Interviewer: A loop phenylalanine stands out at the binding site of this target, a DsbA family protein from Pseudomonadota.

The target is: MGPEDAPVTIVEFFDPACEACRAFYPTLKEIMAEYPEEVNVVVRYTPFHGEGSELAILILEAARLQNIFVPVKEALLNNQDEWASHGAPDTRKILEIAADAGLNMEEALTQIKSPSIVGILNQDKADVQTVGVRQTPTFFVNGKPLAEFGAKQLIAQVRAAVEQSRETSK

The starting minibinder is: MTALDAYETVHEEVFTFLPGRYVLSEADFEALFEEWLAPYGEDPETFVVTHEQFERFLRLVDDANARLRR

A model of the two together, with the target as the first chain:
Amino acid sequence: MGPEDAPVTIVEFFDPACEACRAFYPTLKEIMAEYPEEVNVVVRYTPFHGEGSELAILILEAARLQNIFVPVKEALLNNQDEWASHGAPDTRKILEIAADAGLNMEEALTQIKSPSIVGILNQDKADVQTVGVRQTPTFFVNGKPLAEFGAKQLIAQVRAAVEQSRETSK
Amino acid sequence: MTALDAYETVHEEVFTFLPGRYVLSEADFEALFEEWLAPYGEDPETFVVTHEQFERFLRLVDDANARLRR
């Protein structure tokens, strides 16, 4: 989310089934609205809630191929209580929510089986273990982890990184 | 993150960002925050909460909202 060449990159280790990821989404939207040209958010998938997490992630990558990643992400987060129940995820509901957000399901069901999309999920799962991520969301700002968990800390580190990038550019 | 920061983060989601998703009143939300904080006996402006404690607050809010919807 945001310009590919933005000088500030937020990396979010993200699980669409995670309640805290949902709660931090407004903060990310506000940061991007404040710095529309200078901040990019890159998602690294962290499926900590089993099959529900994994299917939702595959669906999100299909939505990226169909150029509707943000609408589908928002729909899954906004309706998280309908599909992301602990111990009993509703996988049919994931598909219904994504379709209601505009995803072409005929294409998506083929896309989620593709080696490229499955490969993204598997690589991110491996990277989660390598980096040692134990909770979602986990944020890095230009490669630096947050000093502490919290929306105020995220905002402060992003703001500082943007100010630094402006000085380097001038 | 302090308990007050957690309050403000979730309050924004419930009442500003997604007002149609939640049926909780301001009074309901305040009571849930007080219920969640009470076992710790700490000042919300200075009490630093863990990720797990934050998630428990979120679940408490979601569970209460679900009960009020039906």

How do they meet?

Designer: That residue, target Phe149, touches binder Met1, His51 and Phe54. Both the structures and the verdicts on whether binding rises, falls or holds come from computation, not measurement.

Interviewer: What happens with Phe17 to Tyr plus His51 to Trp?

Designer: Predicted affinity is far lower, so the starting design remains the incumbent. Position 17 loses target Tyr25 and Lys29, while position 51 stops packing against target Thr136. This candidate alone cannot separate their effects.

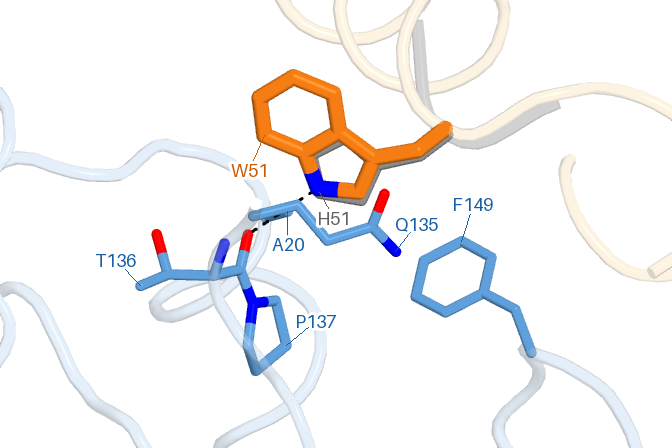
His51 to Trp, old side chain gray and new orange, with target Gln135, Thr136 and Phe149 among the residues in blue. In every panel, a dashed line is a polar contact in that particular model; the description keeps to bonds found in a majority of the models.

Interviewer: And Thr9 to Met?

Designer: Computed binding goes up, making this the incumbent. Threonine only grazes target Ala23 and Ala151. Methionine rests against both and reaches target Phe24, probably filling a hydrophobic patch.

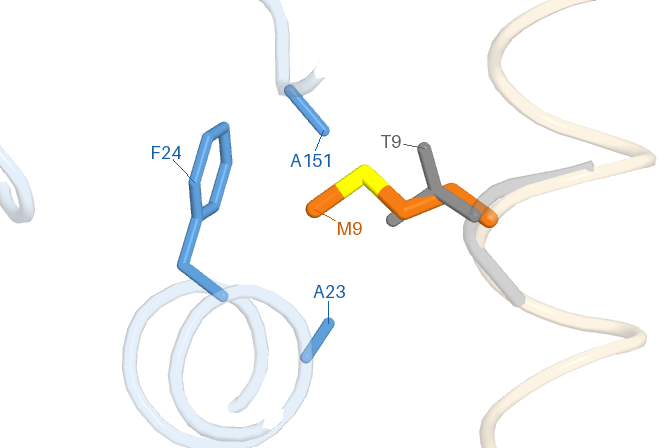
Thr9 to Met, with target Ala23, Phe24 and Ala151.

Interviewer: What about Phe17 to Tyr alone?

Designer: It is predicted to be neutral and is not kept. Either ring lies against target Pro26, and the hydroxyl gains no partner.

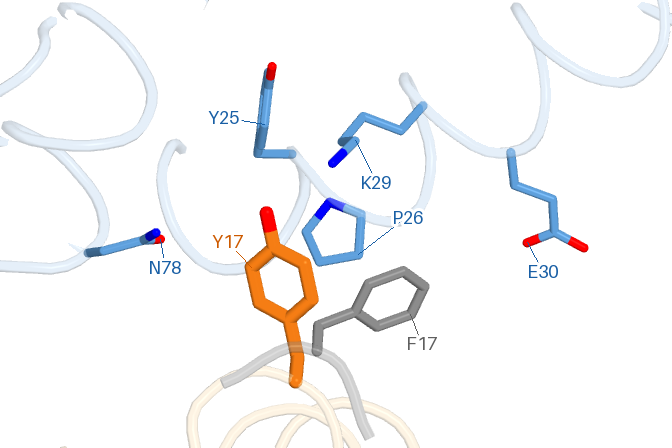
Phe17 to Tyr, with target Tyr25, Pro26 and Lys29.

Interviewer: Leu18 to Ile with Arg69 to Ala?

Designer: Predicted affinity is about the same, and the incumbent stays. Isoleucine preserves contact with target Asn78. Alanine gives up a salt bridge to target Asp81, which appears dispensable here.

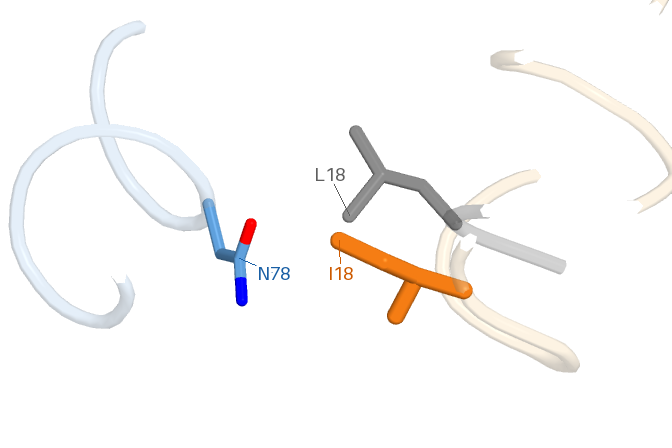
Leu18 to Ile, with target Asn78.

Interviewer: How does binder Tyr22 to Asp fare?

Designer: It is expected to be a weaker binder and is dropped. The tyrosine's hydrogen bond to target Arg22 disappears. Aspartate has a complementary charge but is presumably too short to reach.

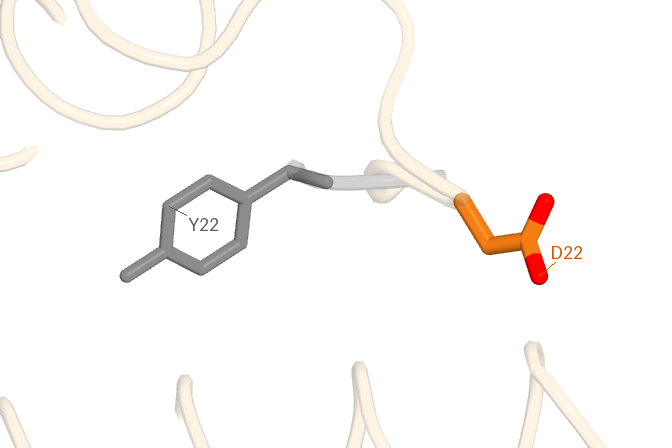
Tyr22 to Asp, with the old binder laid onto the new pose.

Interviewer: Met9 to Phe together with His51 to Met?

Designer: The pair is far inferior by the score and is discarded. The binder cannot be placed reliably, so contacts cannot explain the loss.

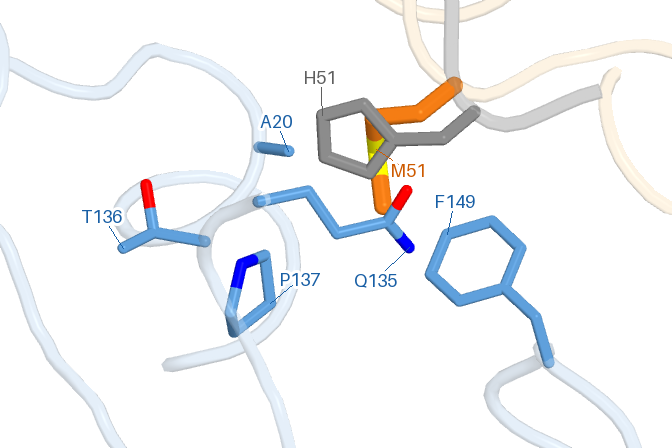
His51 to Met, with target Gln135, Thr136 and Phe149.

Interviewer: Asp5 to Glu together with Phe17 to Tyr?

Designer: Predicted affinity is higher, and both mutations carry forward. Glu5 still leans on target Lys152 but trades that salt bridge for a hydrogen bond to target Gln153. Tyr17 stays against target Pro26. Since tyrosine alone is neutral, glutamate's longer reach is the likelier cause.

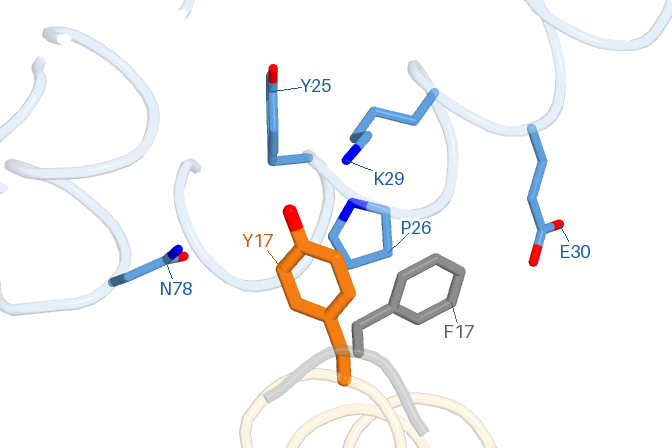
Phe17 to Tyr, with target Tyr25, Pro26 and Lys29.

Interviewer: What does Leu58 to Met do?

Designer: Computed binding goes down, so leucine stays. Methionine retains target Glu19 and Ala23 but loses Ala20, and binder Phe54 parts from target Phe24. Branched leucine may fit this helix surface more snugly.

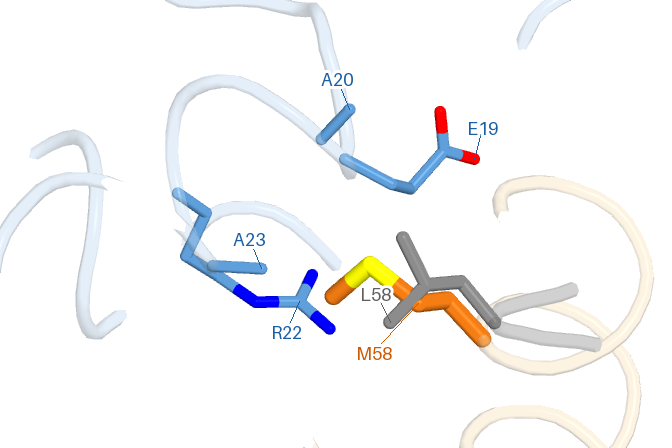
Leu58 to Met, with target Glu19, Ala20 and Ala23.

Interviewer: Glu12 to His?

Designer: It is level with the incumbent by the score and is not adopted. Histidine removes a negative charge near target Glu30 but hardly reaches the target. Losses elsewhere, including binder Arg59's salt bridge to target Glu19, may offset any relief.

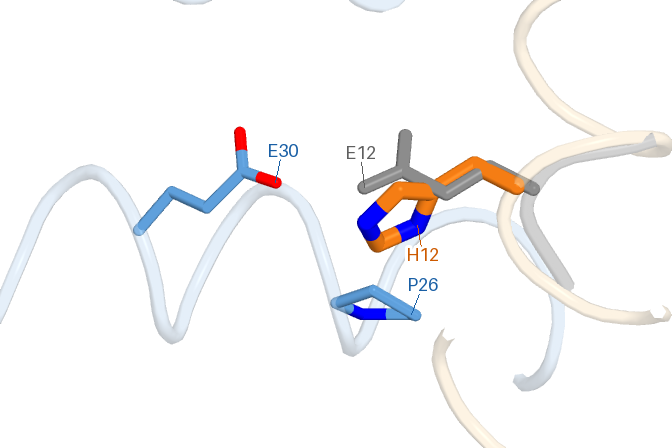
Glu12 to His, with target Pro26 and Glu30.

Interviewer: How about Glu5 to Ala?

Designer: That is predicted to be strongly deleterious, so glutamate remains. Alanine loses both the packing against target Lys152 and the hydrogen bond to target Gln153, suggesting that these anchor the binder's first helix.

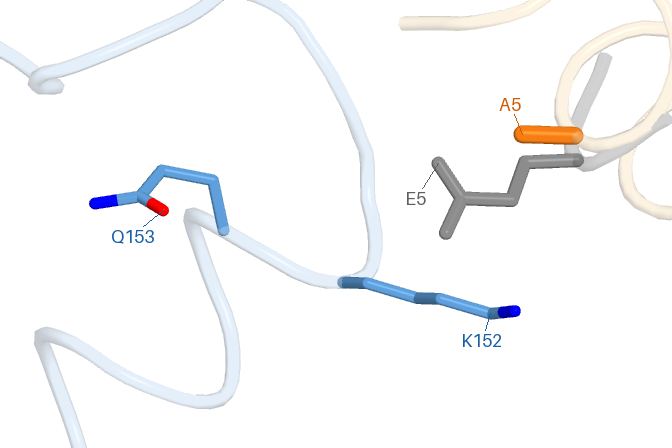
Glu5 to Ala, with target Lys152 and Gln153.

Interviewer: Thr16 to Gly plus His51 to Met?

Designer: Predicted affinity is lower, and neither is kept. Position 16 has no lasting target contact either way, though glycine can destabilize a helix. Met51 gains target Pro137 but loses the hydrogen bond to target Thr136's backbone. Either mutation could contribute.

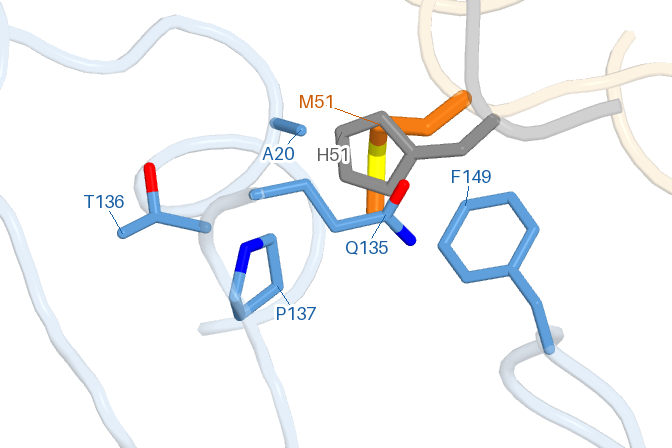
His51 to Met, with target Thr136, Pro137 and Phe149.

Interviewer: And Glu5 to Arg?

Designer: This candidate is expected to be a much weaker binder and is set aside. Glutamate's contacts vanish, and a positive charge now sits beside target Lys152, probably repelling it.

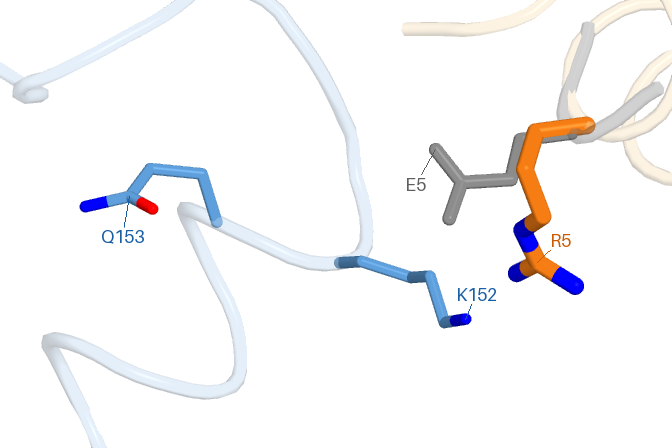
Glu5 to Arg, with target Lys152 and Gln153.

Interviewer: What about His51 to Met alone?

Designer: It is inferior by the score, so histidine stays. Methionine keeps target Gln135 and Phe149 and adds Ala20 and Pro137, yet lacks the hydrogen bond to target Thr136's backbone. Extra packing apparently cannot replace that polar link.

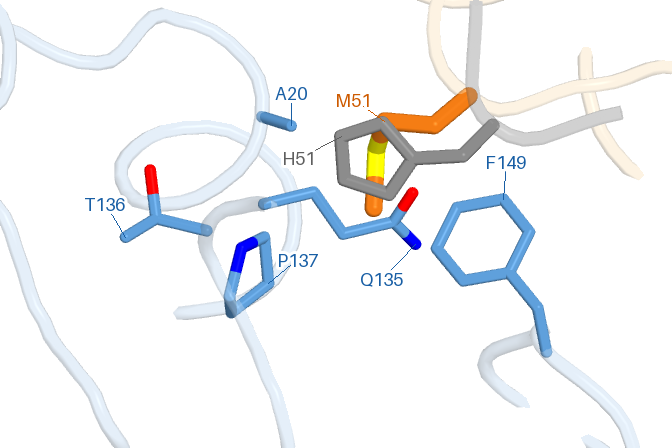
His51 to Met, with target Ala20, Gln135, Thr136, Pro137 and Phe149.

Interviewer: Glu55 to Gln?

Designer: Computed binding is essentially unchanged, as is the incumbent. Glutamate rests on target Ala20, whereas glutamine hydrogen-bonds to that residue's backbone and to target Glu19. The contacts do not explain why this brings no gain.

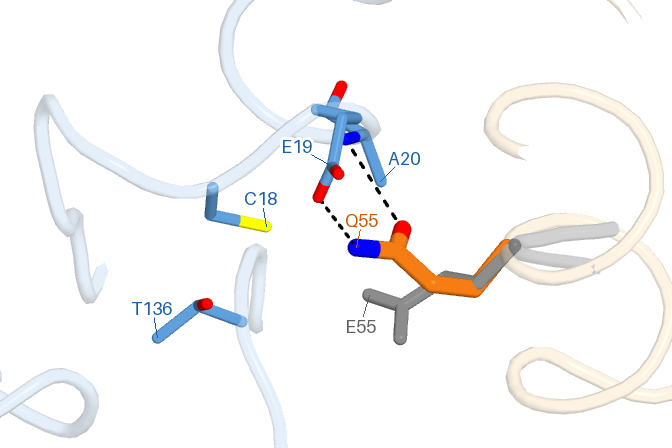
Glu55 to Gln, with target Glu19 and Ala20.

Interviewer: Met1 to Trp with Met9 to Phe?

Designer: Predicted affinity is far lower, so both methionines stay. In the incumbent, Met1 lies on target Phe149 and Gly150, but this candidate has no dependable placement to compare. Both candidates carrying Phe9 share that problem, hinting that the ring fits poorly, though neither isolates it.

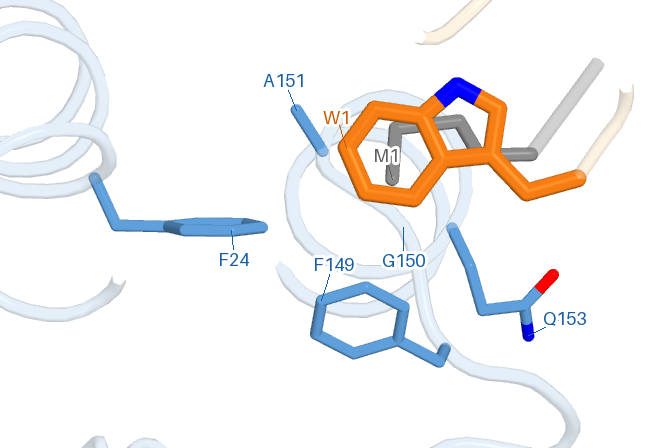
Met1 to Trp, with target Phe24, Phe149 and Gly150.

Interviewer: What comes of Asp62 to Asn?

Designer: It is predicted to be beneficial and joins the incumbent. Aspartate forms a salt bridge with target Arg22 but sits near the negative target Glu19. Asparagine gives up the bridge to touch and hydrogen-bond with that glutamate, plausibly turning repulsion into attraction.

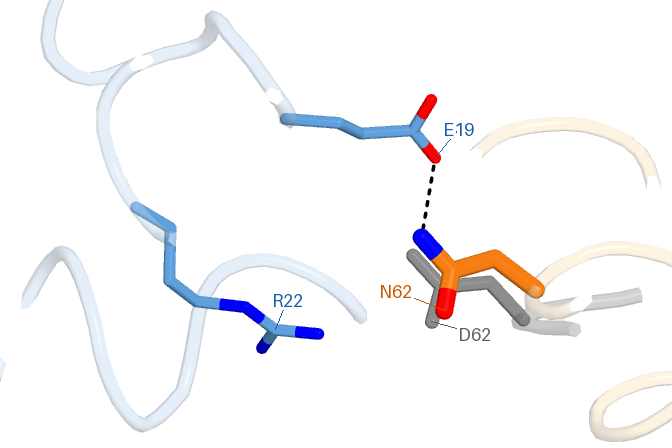
Asp62 to Asn, with target Glu19 and Arg22.

Interviewer: Which design is best overall?

Designer: The one combining Asp5 to Glu, Thr9 to Met, Phe17 to Tyr and Asp62 to Asn, which is expected to bind far more strongly than the start.

Its sequence is: MTALEAYEMVHEEVFTYLPGRYVLSEADFEALFEEWLAPYGEDPETFVVTHEQFERFLRLVNDANARLRR

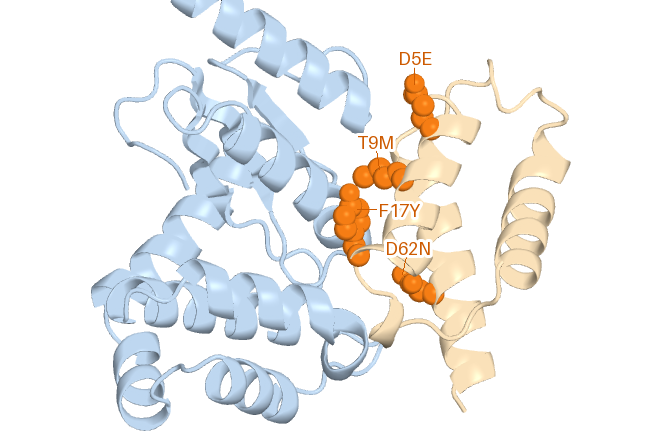
The final complex, target pale blue and binder pale orange, with side chains that differ from the start as orange spheres.

Interviewer: So what does this target want from a binder?

Designer: The predictions favor fitted hydrophobic packing around target Ala20, Ala23 and Phe24, with methionine at binder position 9 and leucine at 58. Binder Met1 and Phe54 cover target Phe149, although no candidate isolates their contributions.

They also favor well-placed polar groups on the binder: glutamate at 5 for target Lys152 and Gln153, histidine at 51 for target Thr136's backbone, tyrosine at 22 for target Arg22, and a neutral amide at 62 for target Glu19. Binder positions 12, 17, 18, 55 and 69 appear more tolerant.

They disfavor alanine or a positive charge at 5, aspartate at 22, and methionine at 51 or 58. Bulkier aromatics at 1, 9 and 51 also look risky, though that evidence comes only from paired mutations.